# Reshaping a minibinder against a bacterial DUF4160 protein

The target was a bacterial DUF4160 domain-containing protein, possibly a single domain of a longer chain. Its site consisted mainly of one helix and the loop leading into it, faced by two helices and the nearby loops of a 73-residue minibinder. All structures and changes in binding were computed, and none was checked by experiment.

Target sequence: MKRTGAFFDHAATRTMPKLSEFYGIQIFIYGREHGIPHFHAKYQGSEIVIAIGTLAVLEGSIAGRAFGLVMEWAALHNAELSAAWAALQSGNVPARIEPLK

Starting binder: EEEMTLDELMRLFERMFDENGVYSEEDKRNFFRAMRESVERDDGDPEEIVRFFKRFLKAFEKFMRKLKAKKAR

Modelled complex:
């Protein structure tokens, strides 16, 4: 299945640097995406896509406690998220970001 | 610290968005859709979910004030 999807299954094939992880939530950005700066949060099989500069929800949803935790974290670390996006767009390895305490 | 319903919390978020002017109507719709879906998916205690949203509201207000100040330039 995944082997045959090398050209046809895009969900698992792109560079996804993990920027942070806390309370079962994984935060990452894609290396090959265009458009406004954004990040992804995964939690228990669900995924949400959030704009970095405004924290507007672009797509998806995650369970309630995780949603609140992700948004709090992203507000606290917004400058670091912006820097990580810029680093990735410049072909550099983005810095890891401290997890939510 | 009074108990706050989800509806009351959502009204506080909407006021914040309107005062800041950063979010379009589509942005607000997507935010509240995501918030409602997040509550529906969580099997946990509704009061606990609201408590996490209140923490997020506090951080978000600070963040939005910074964005508004930058945009007002």
């Amino acid at each position: 299945m995944k082997r045959t999807g090398a050209f046809f299954d895009h969900a698992a094939t792109r560079t996804m640097p993990k920027l942070s992880e806390f309370y079962g939530i994984q935060i990452f950005i894609y290396g090959r995406e265009h458009g406004i700066p954004h990040f992804h949060a995964k939690y228990q099989g669900s995924e949400i896509v959030i704009a970095i500069g405004t924290l507007a929800v672009l797509e998806g949803s995650i369970a309630g406690r995780a949603f609140g935790l992700v948004m709090e974290w992203a507000a606290l670390h917004n400058a670091e998220l912006s820097a990580a996006w810029a680093a990735l767009q410049s072909g550099n390895v983005p810095a890891r970001i401290e997890p939510l305490k | 610290e009074e108990e706050m319903t989800l509806d009351e919390l959502m009204r506080l978020f909407e006021r914040m968005f309107d005062e800041n002017g950063v979010y379009s109507e589509e942005d607000k719709r997507n935010f509240f859709r995501a918030m409602r879906e997040s509550v529906e998916r969580d099997d946990g205690d509704p009061e606990e979910i609201v408590r996490f949203f209140k923490r997020f509201l506090k951080a978000f207000e600070k963040f939005m004030r910074k964005l508004k100040a930058k945009k007002a330039r």

Each round mutated the parent sequence, meaning the best binder found up to that point.

## Binder helix 2 opposite target G64

Round 1 introduced S38Y, which was predicted to bind far worse. Binder S38, in helix 2, had rested against target A63 and F67 while its backbone hydrogen-bonded to that of target G64. The variant could not be placed reliably on the target, perhaps because a tyrosine ring did not fit where the backbones ran so close.

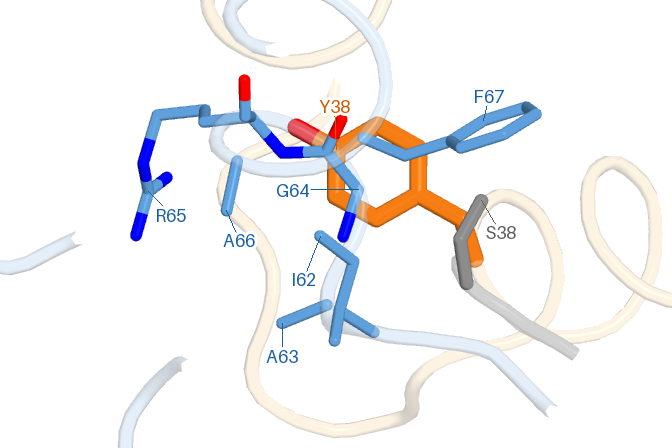
S38Y overlaid on the parent's pose near target I62 through F67, with the old side chain gray, the new one orange and target residues blue. In every panel, a dashed line is a polar contact in that particular model; the text counts only contacts that most of the models share.

In round 2, S38Q, F52M and F56A gave what was expected to be a much weaker binder. Binder Q38 touched target I62, A63 and G64, and in helix 3, M52 kept the phenylalanine's contacts with target R65 and L69. Binder F56 had covered target G68 and M71, whereas alanine met only target E72. Contacts with target A56 and V57 also thinned. Crowding at 38 and lost hydrophobic surface at 56 were both plausible causes.

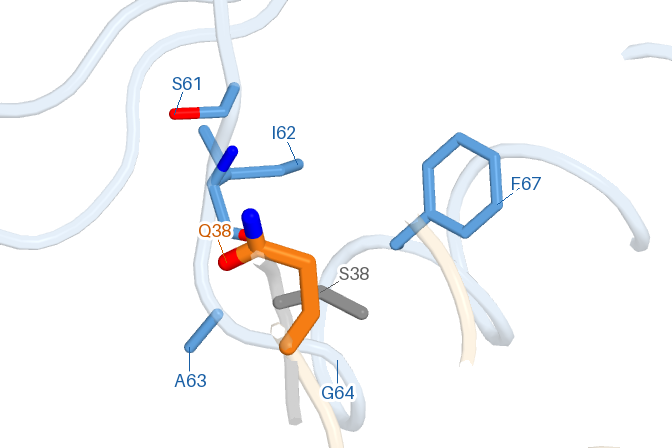
S38Q beside target S61, I62, A63, G64 and F67.

Round 3 combined A34W, S38F and F63L, and the design was predicted to bind far worse. Binder A34 had sat against target V57 and F67, and binder F63, in helix 3, against target T54, L55, A75 and N78. No dependable arrangement emerged, so the new contacts were unknown. Two large rings on helix 2 may have held the proteins apart.

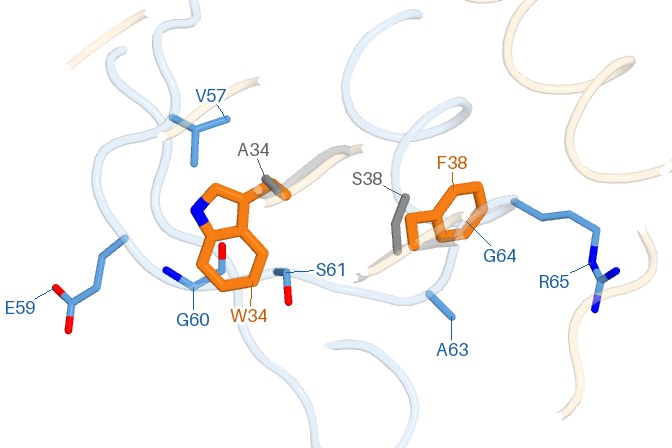
A34W and S38F overlaid on the parent's pose, near target V57, S61, A63 and G64.

With R33W, A34G and S38D, round 4 was expected to yield a far weaker binder. Tryptophan gave up the hydrogen bond from binder R33 to the backbone of target G60, and binder G34 only grazed the target. Binder D38 bonded to the backbone of target R65 instead of G64, and the whole binder shifted. Helix 2 seemed to have lost its seating, and the starting design remained the parent sequence.

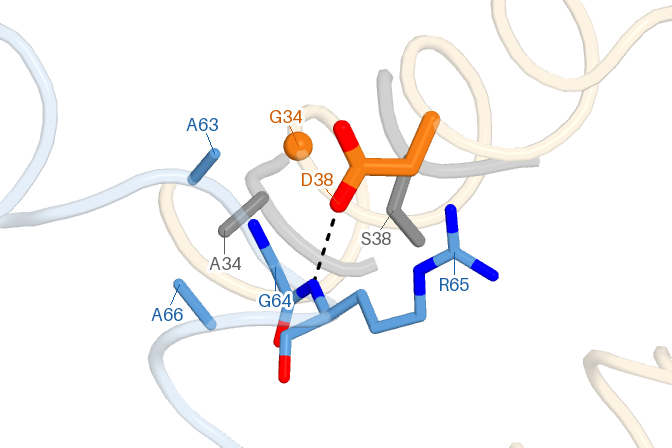
S38D and A34G near target A63 through A66, with the old binder overlaid on the new pose.

## Binder helix 3 and the flanks of the site

Round 5 tested F53Y in helix 3 and left predicted binding about the same. Binder F53 had lain on target F67 and G68. Tyrosine kept both contacts and added a hydrogen bond to the backbone of target G64, while binder F31 and R55 lost some packing. A hydroxyl must shed water to enter an interface, so the new bond may only have repaid that cost.

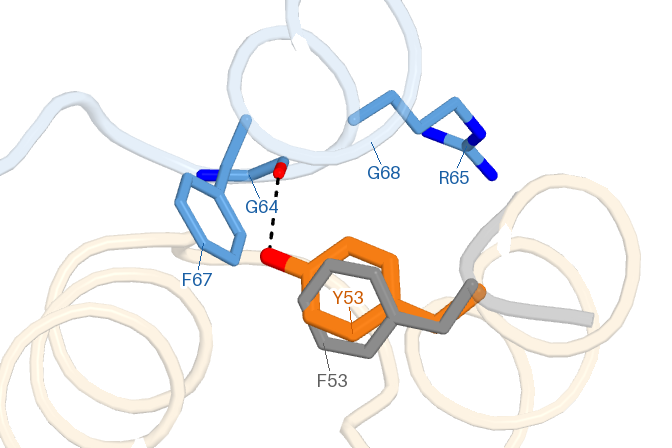
F53Y beside target G64, R65, F67 and G68.

Round 6 brought Y23E, R41K and F63N, a set predicted to bind worse. Binder loop residue Y23 had hydrogen-bonded to the backbone of target T54, L55 and A56, but glutamate found no lasting partner. In helix 2, binder K41 kept the arginine's bonds to target S61 but not S46. Binder N63 touched target A75 and L76, leaving the target loop. Swapping two aromatic rings for polar groups probably left this flank less well covered.

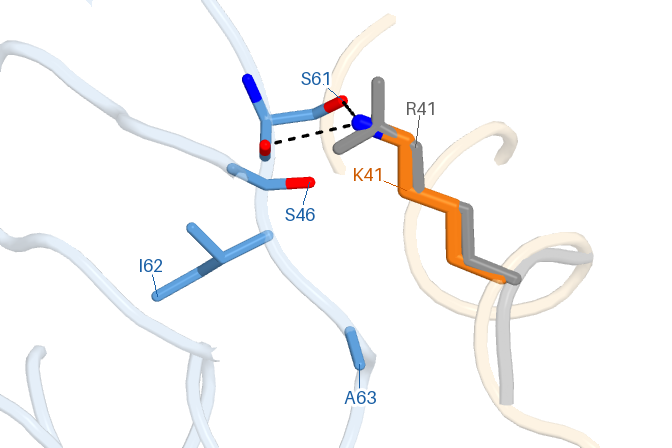
R41K beside target S46, S61, I62 and A63.

E37F, I49T and R55E, in round 7, were expected to make a weaker binder. Binder F37 traded a hydrogen bond with target S61 for broader packing, and binder T49 scarcely reached target G64, which isoleucine had contacted. R55E removed a salt bridge to target E72 and put like charges near each other, a likely cost that was not tested alone.

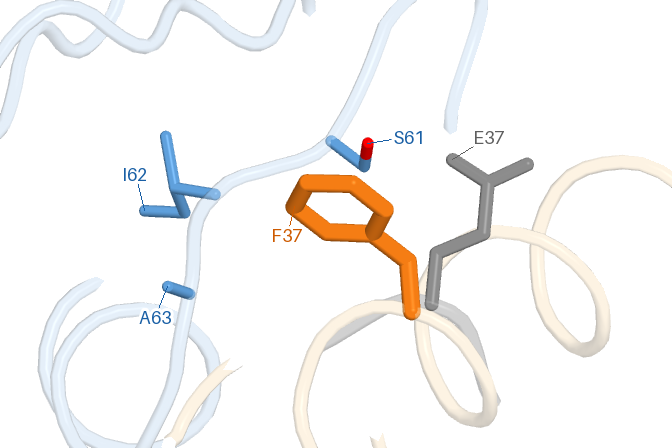
E37F beside target S61, I62 and A63.

## Along the target loop

Round 8 made the single mutation S38G, which was predicted to bind better. Glycine gave up the serine's packing on target A63 and F67 but kept the backbone bond to target G64. Nearby, binder R41 gained contact with target I62, while binder D42 gained contact with target A63 and a hydrogen bond to the G64 backbone. Removing the side chain apparently let the end of helix 2 settle closer, consistent with the poor results of every design with a larger residue there. This variant became the parent sequence.

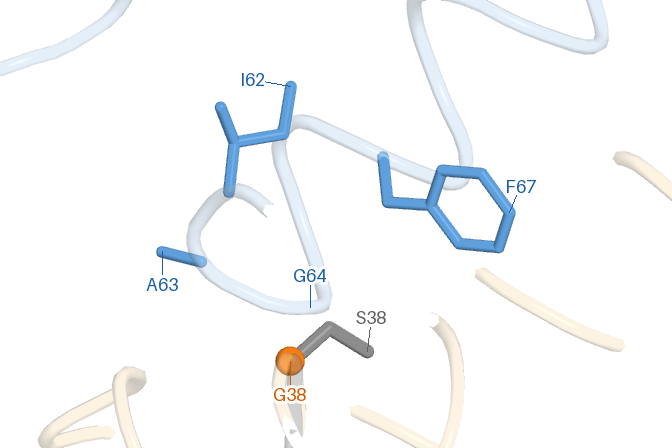
S38G beside target I62, A63, G64 and F67.

L67I, in round 9, was expected to bind about as well as its parent. Late in helix 3, binder L67 had touched target T54, whereas isoleucine merely brushed target G53. This peripheral contact seemed to contribute little.

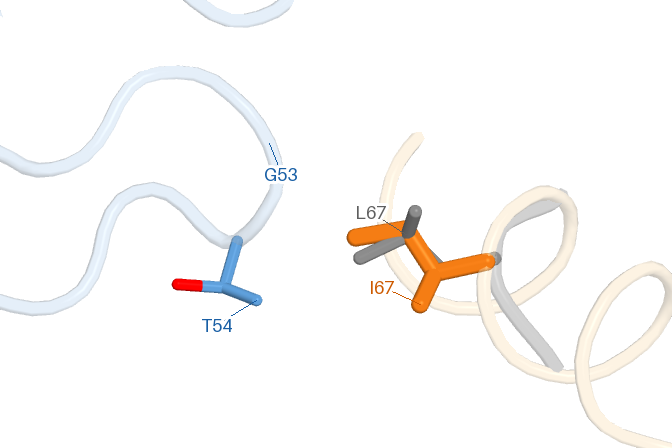
L67I beside target G53 and T54.

Round 10 joined Y23R, R41N and F52W in a design predicted to bind worse. Binder R23 retained the backbone bond to target T54 but not those to L55 and A56, and binder W52 still lay on target R65 and L69. Binder N41 lost the arginine's hold on target S61, I62 and A63. Asparagine was probably too short to reach, though its share of the loss was not isolated.

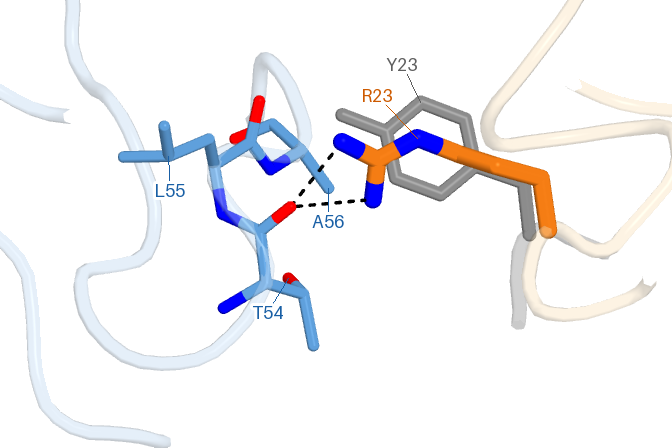
Y23R beside target T54, L55 and A56.

For R41L, in round 11, predicted binding was essentially unchanged. Leucine lost the arginine's hydrogen bonds to target S61 yet still covered target S61, I62 and A63. This suggested that nonpolar packing could serve as well as charge and hydrogen bonding here. The parent sequence kept R41.

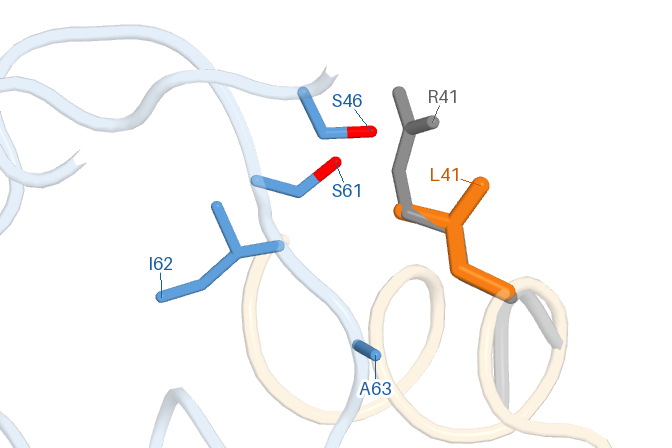
R41L beside target S46, S61, I62 and A63.

## The face of the target helix

Round 12 tried F56Y, which was expected to be a weaker binder. The ring stayed on target G68 and M71 and also reached E72, but binder V22 and Y23 lost contacts with the target loop. The hydroxyl may have suited this largely nonpolar patch poorly and disturbed the fit farther away.

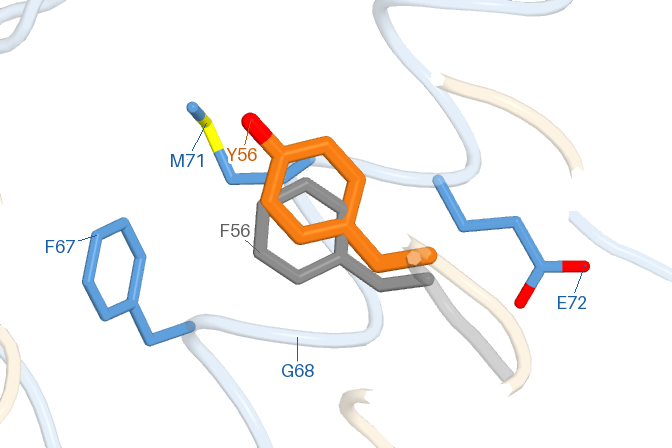
F56Y beside target F67, G68, M71 and E72.

The round 13 variant, carrying R41M, I49R and F53R, was predicted to bind much worse. Binder M41 touched only target I62. Binder I49 and F53 had together covered target G64, R65 and F67, and neither arginine held a stable contact. Two positive charges were probably a poor match for a hydrophobic patch beside target R65.

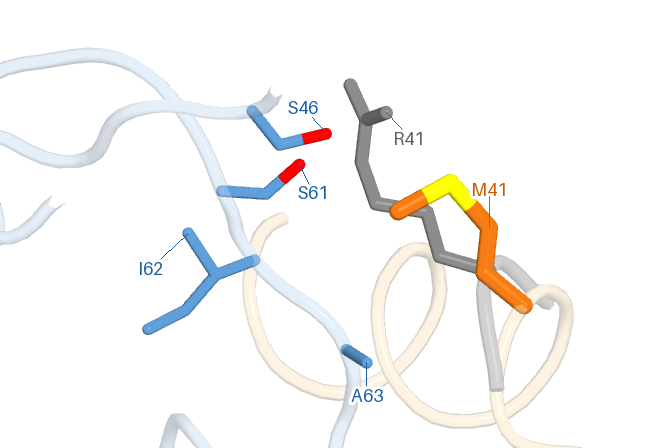
R41M beside target S46, S61, I62 and A63.

Round 14 introduced Y23L, F52L and F53W, and the result was expected to be a stronger binder. Binder L23 lost the tyrosine's hydrogen bonds but stayed on target A56, and binder L52 kept target R65 and L69. Binder W53 still lay against target G64 and F67 and added a hydrogen bond to the G64 backbone. Binder M35 and F56 also gained contact with target F67, and binder F31 with target V57.

Fuller hydrophobic packing was a plausible explanation, since a similar hydrogen bond from F53Y had brought no predicted gain. No single mutation could take the credit, and all three joined S38G in the parent sequence.

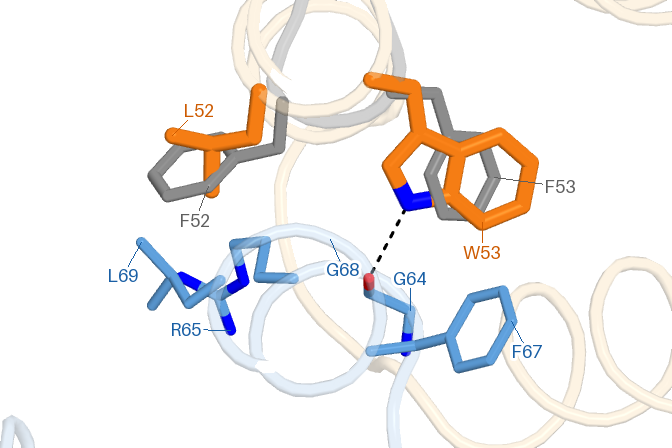
F53W and F52L beside target G64, R65, F67, G68 and L69.

In round 15, L52V was predicted to bind neither better nor worse. Valine kept target R65 and L69 and added G68, while binder D42 lost its salt bridge to target R65 and binder W53 lost contact with target F67. The contacts did not clearly explain why these losses were tolerated. Leucine was retained.

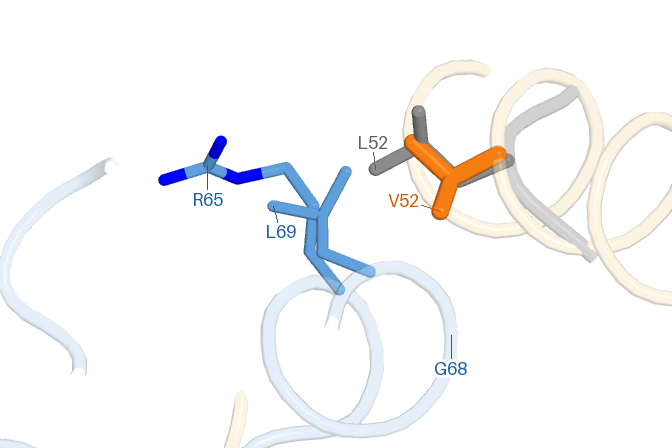
L52V beside target R65, G68 and L69.

## Binder helix 2 beside target V57

Round 16 tested N30R, with no appreciable change expected in binding. Binder N30 had only skimmed target V57, and arginine made similarly faint contact with target V57 and L58. Both side chains probably remained mostly in solvent, and the mutation was not kept.

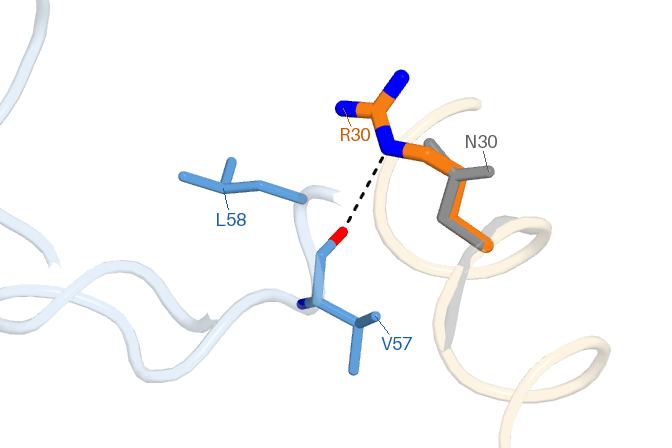
N30R beside target V57 and L58.

## The interface as a whole

The best design was that of round 14, carrying Y23L, S38G, F52L and F53W. It was predicted to bind far better than the starting design, and its interface was modelled with confidence.

Final binder: EEEMTLDELMRLFERMFDENGVLSEEDKRNFFRAMREGVERDDGDPEEIVRLWKRFLKAFEKFMRKLKAKKAR

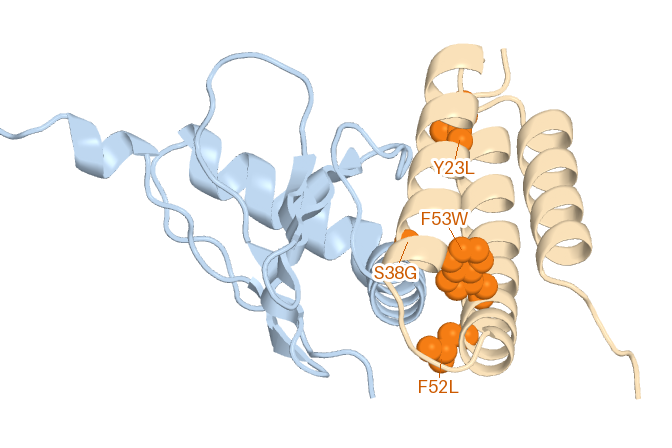
The final complex, with the target pale blue, the binder pale orange and side chains that differ from the start as orange spheres.

The predictions favored a close backbone approach to target G64, surrounded by hydrophobic packing. Glycine suited binder position 38 best, and designs with anything larger than serine there fared far worse. Binder F31, M35, W53 and F56 enclosed target F67, while binder F60 and F63 extended the aromatic surface to target L55 and A75. Phenylalanine was preferred to tyrosine at binder position 56.

Around that core, the favored design paired binder D42 and E48 with target R65, and binder R55 with target E72. Binder position 41 accepted arginine or leucine, both able to cover target S61 through A63. Position 52 accepted leucine or valine, position 23 could manage without hydrogen bonds, and positions 30 and 67 were indifferent to the swaps tried. With less certainty, because these mutations came in groups, the predictions argued against charges at binder positions 23, 49 and 53, an acid at 55, and short polar side chains at 41 and 63.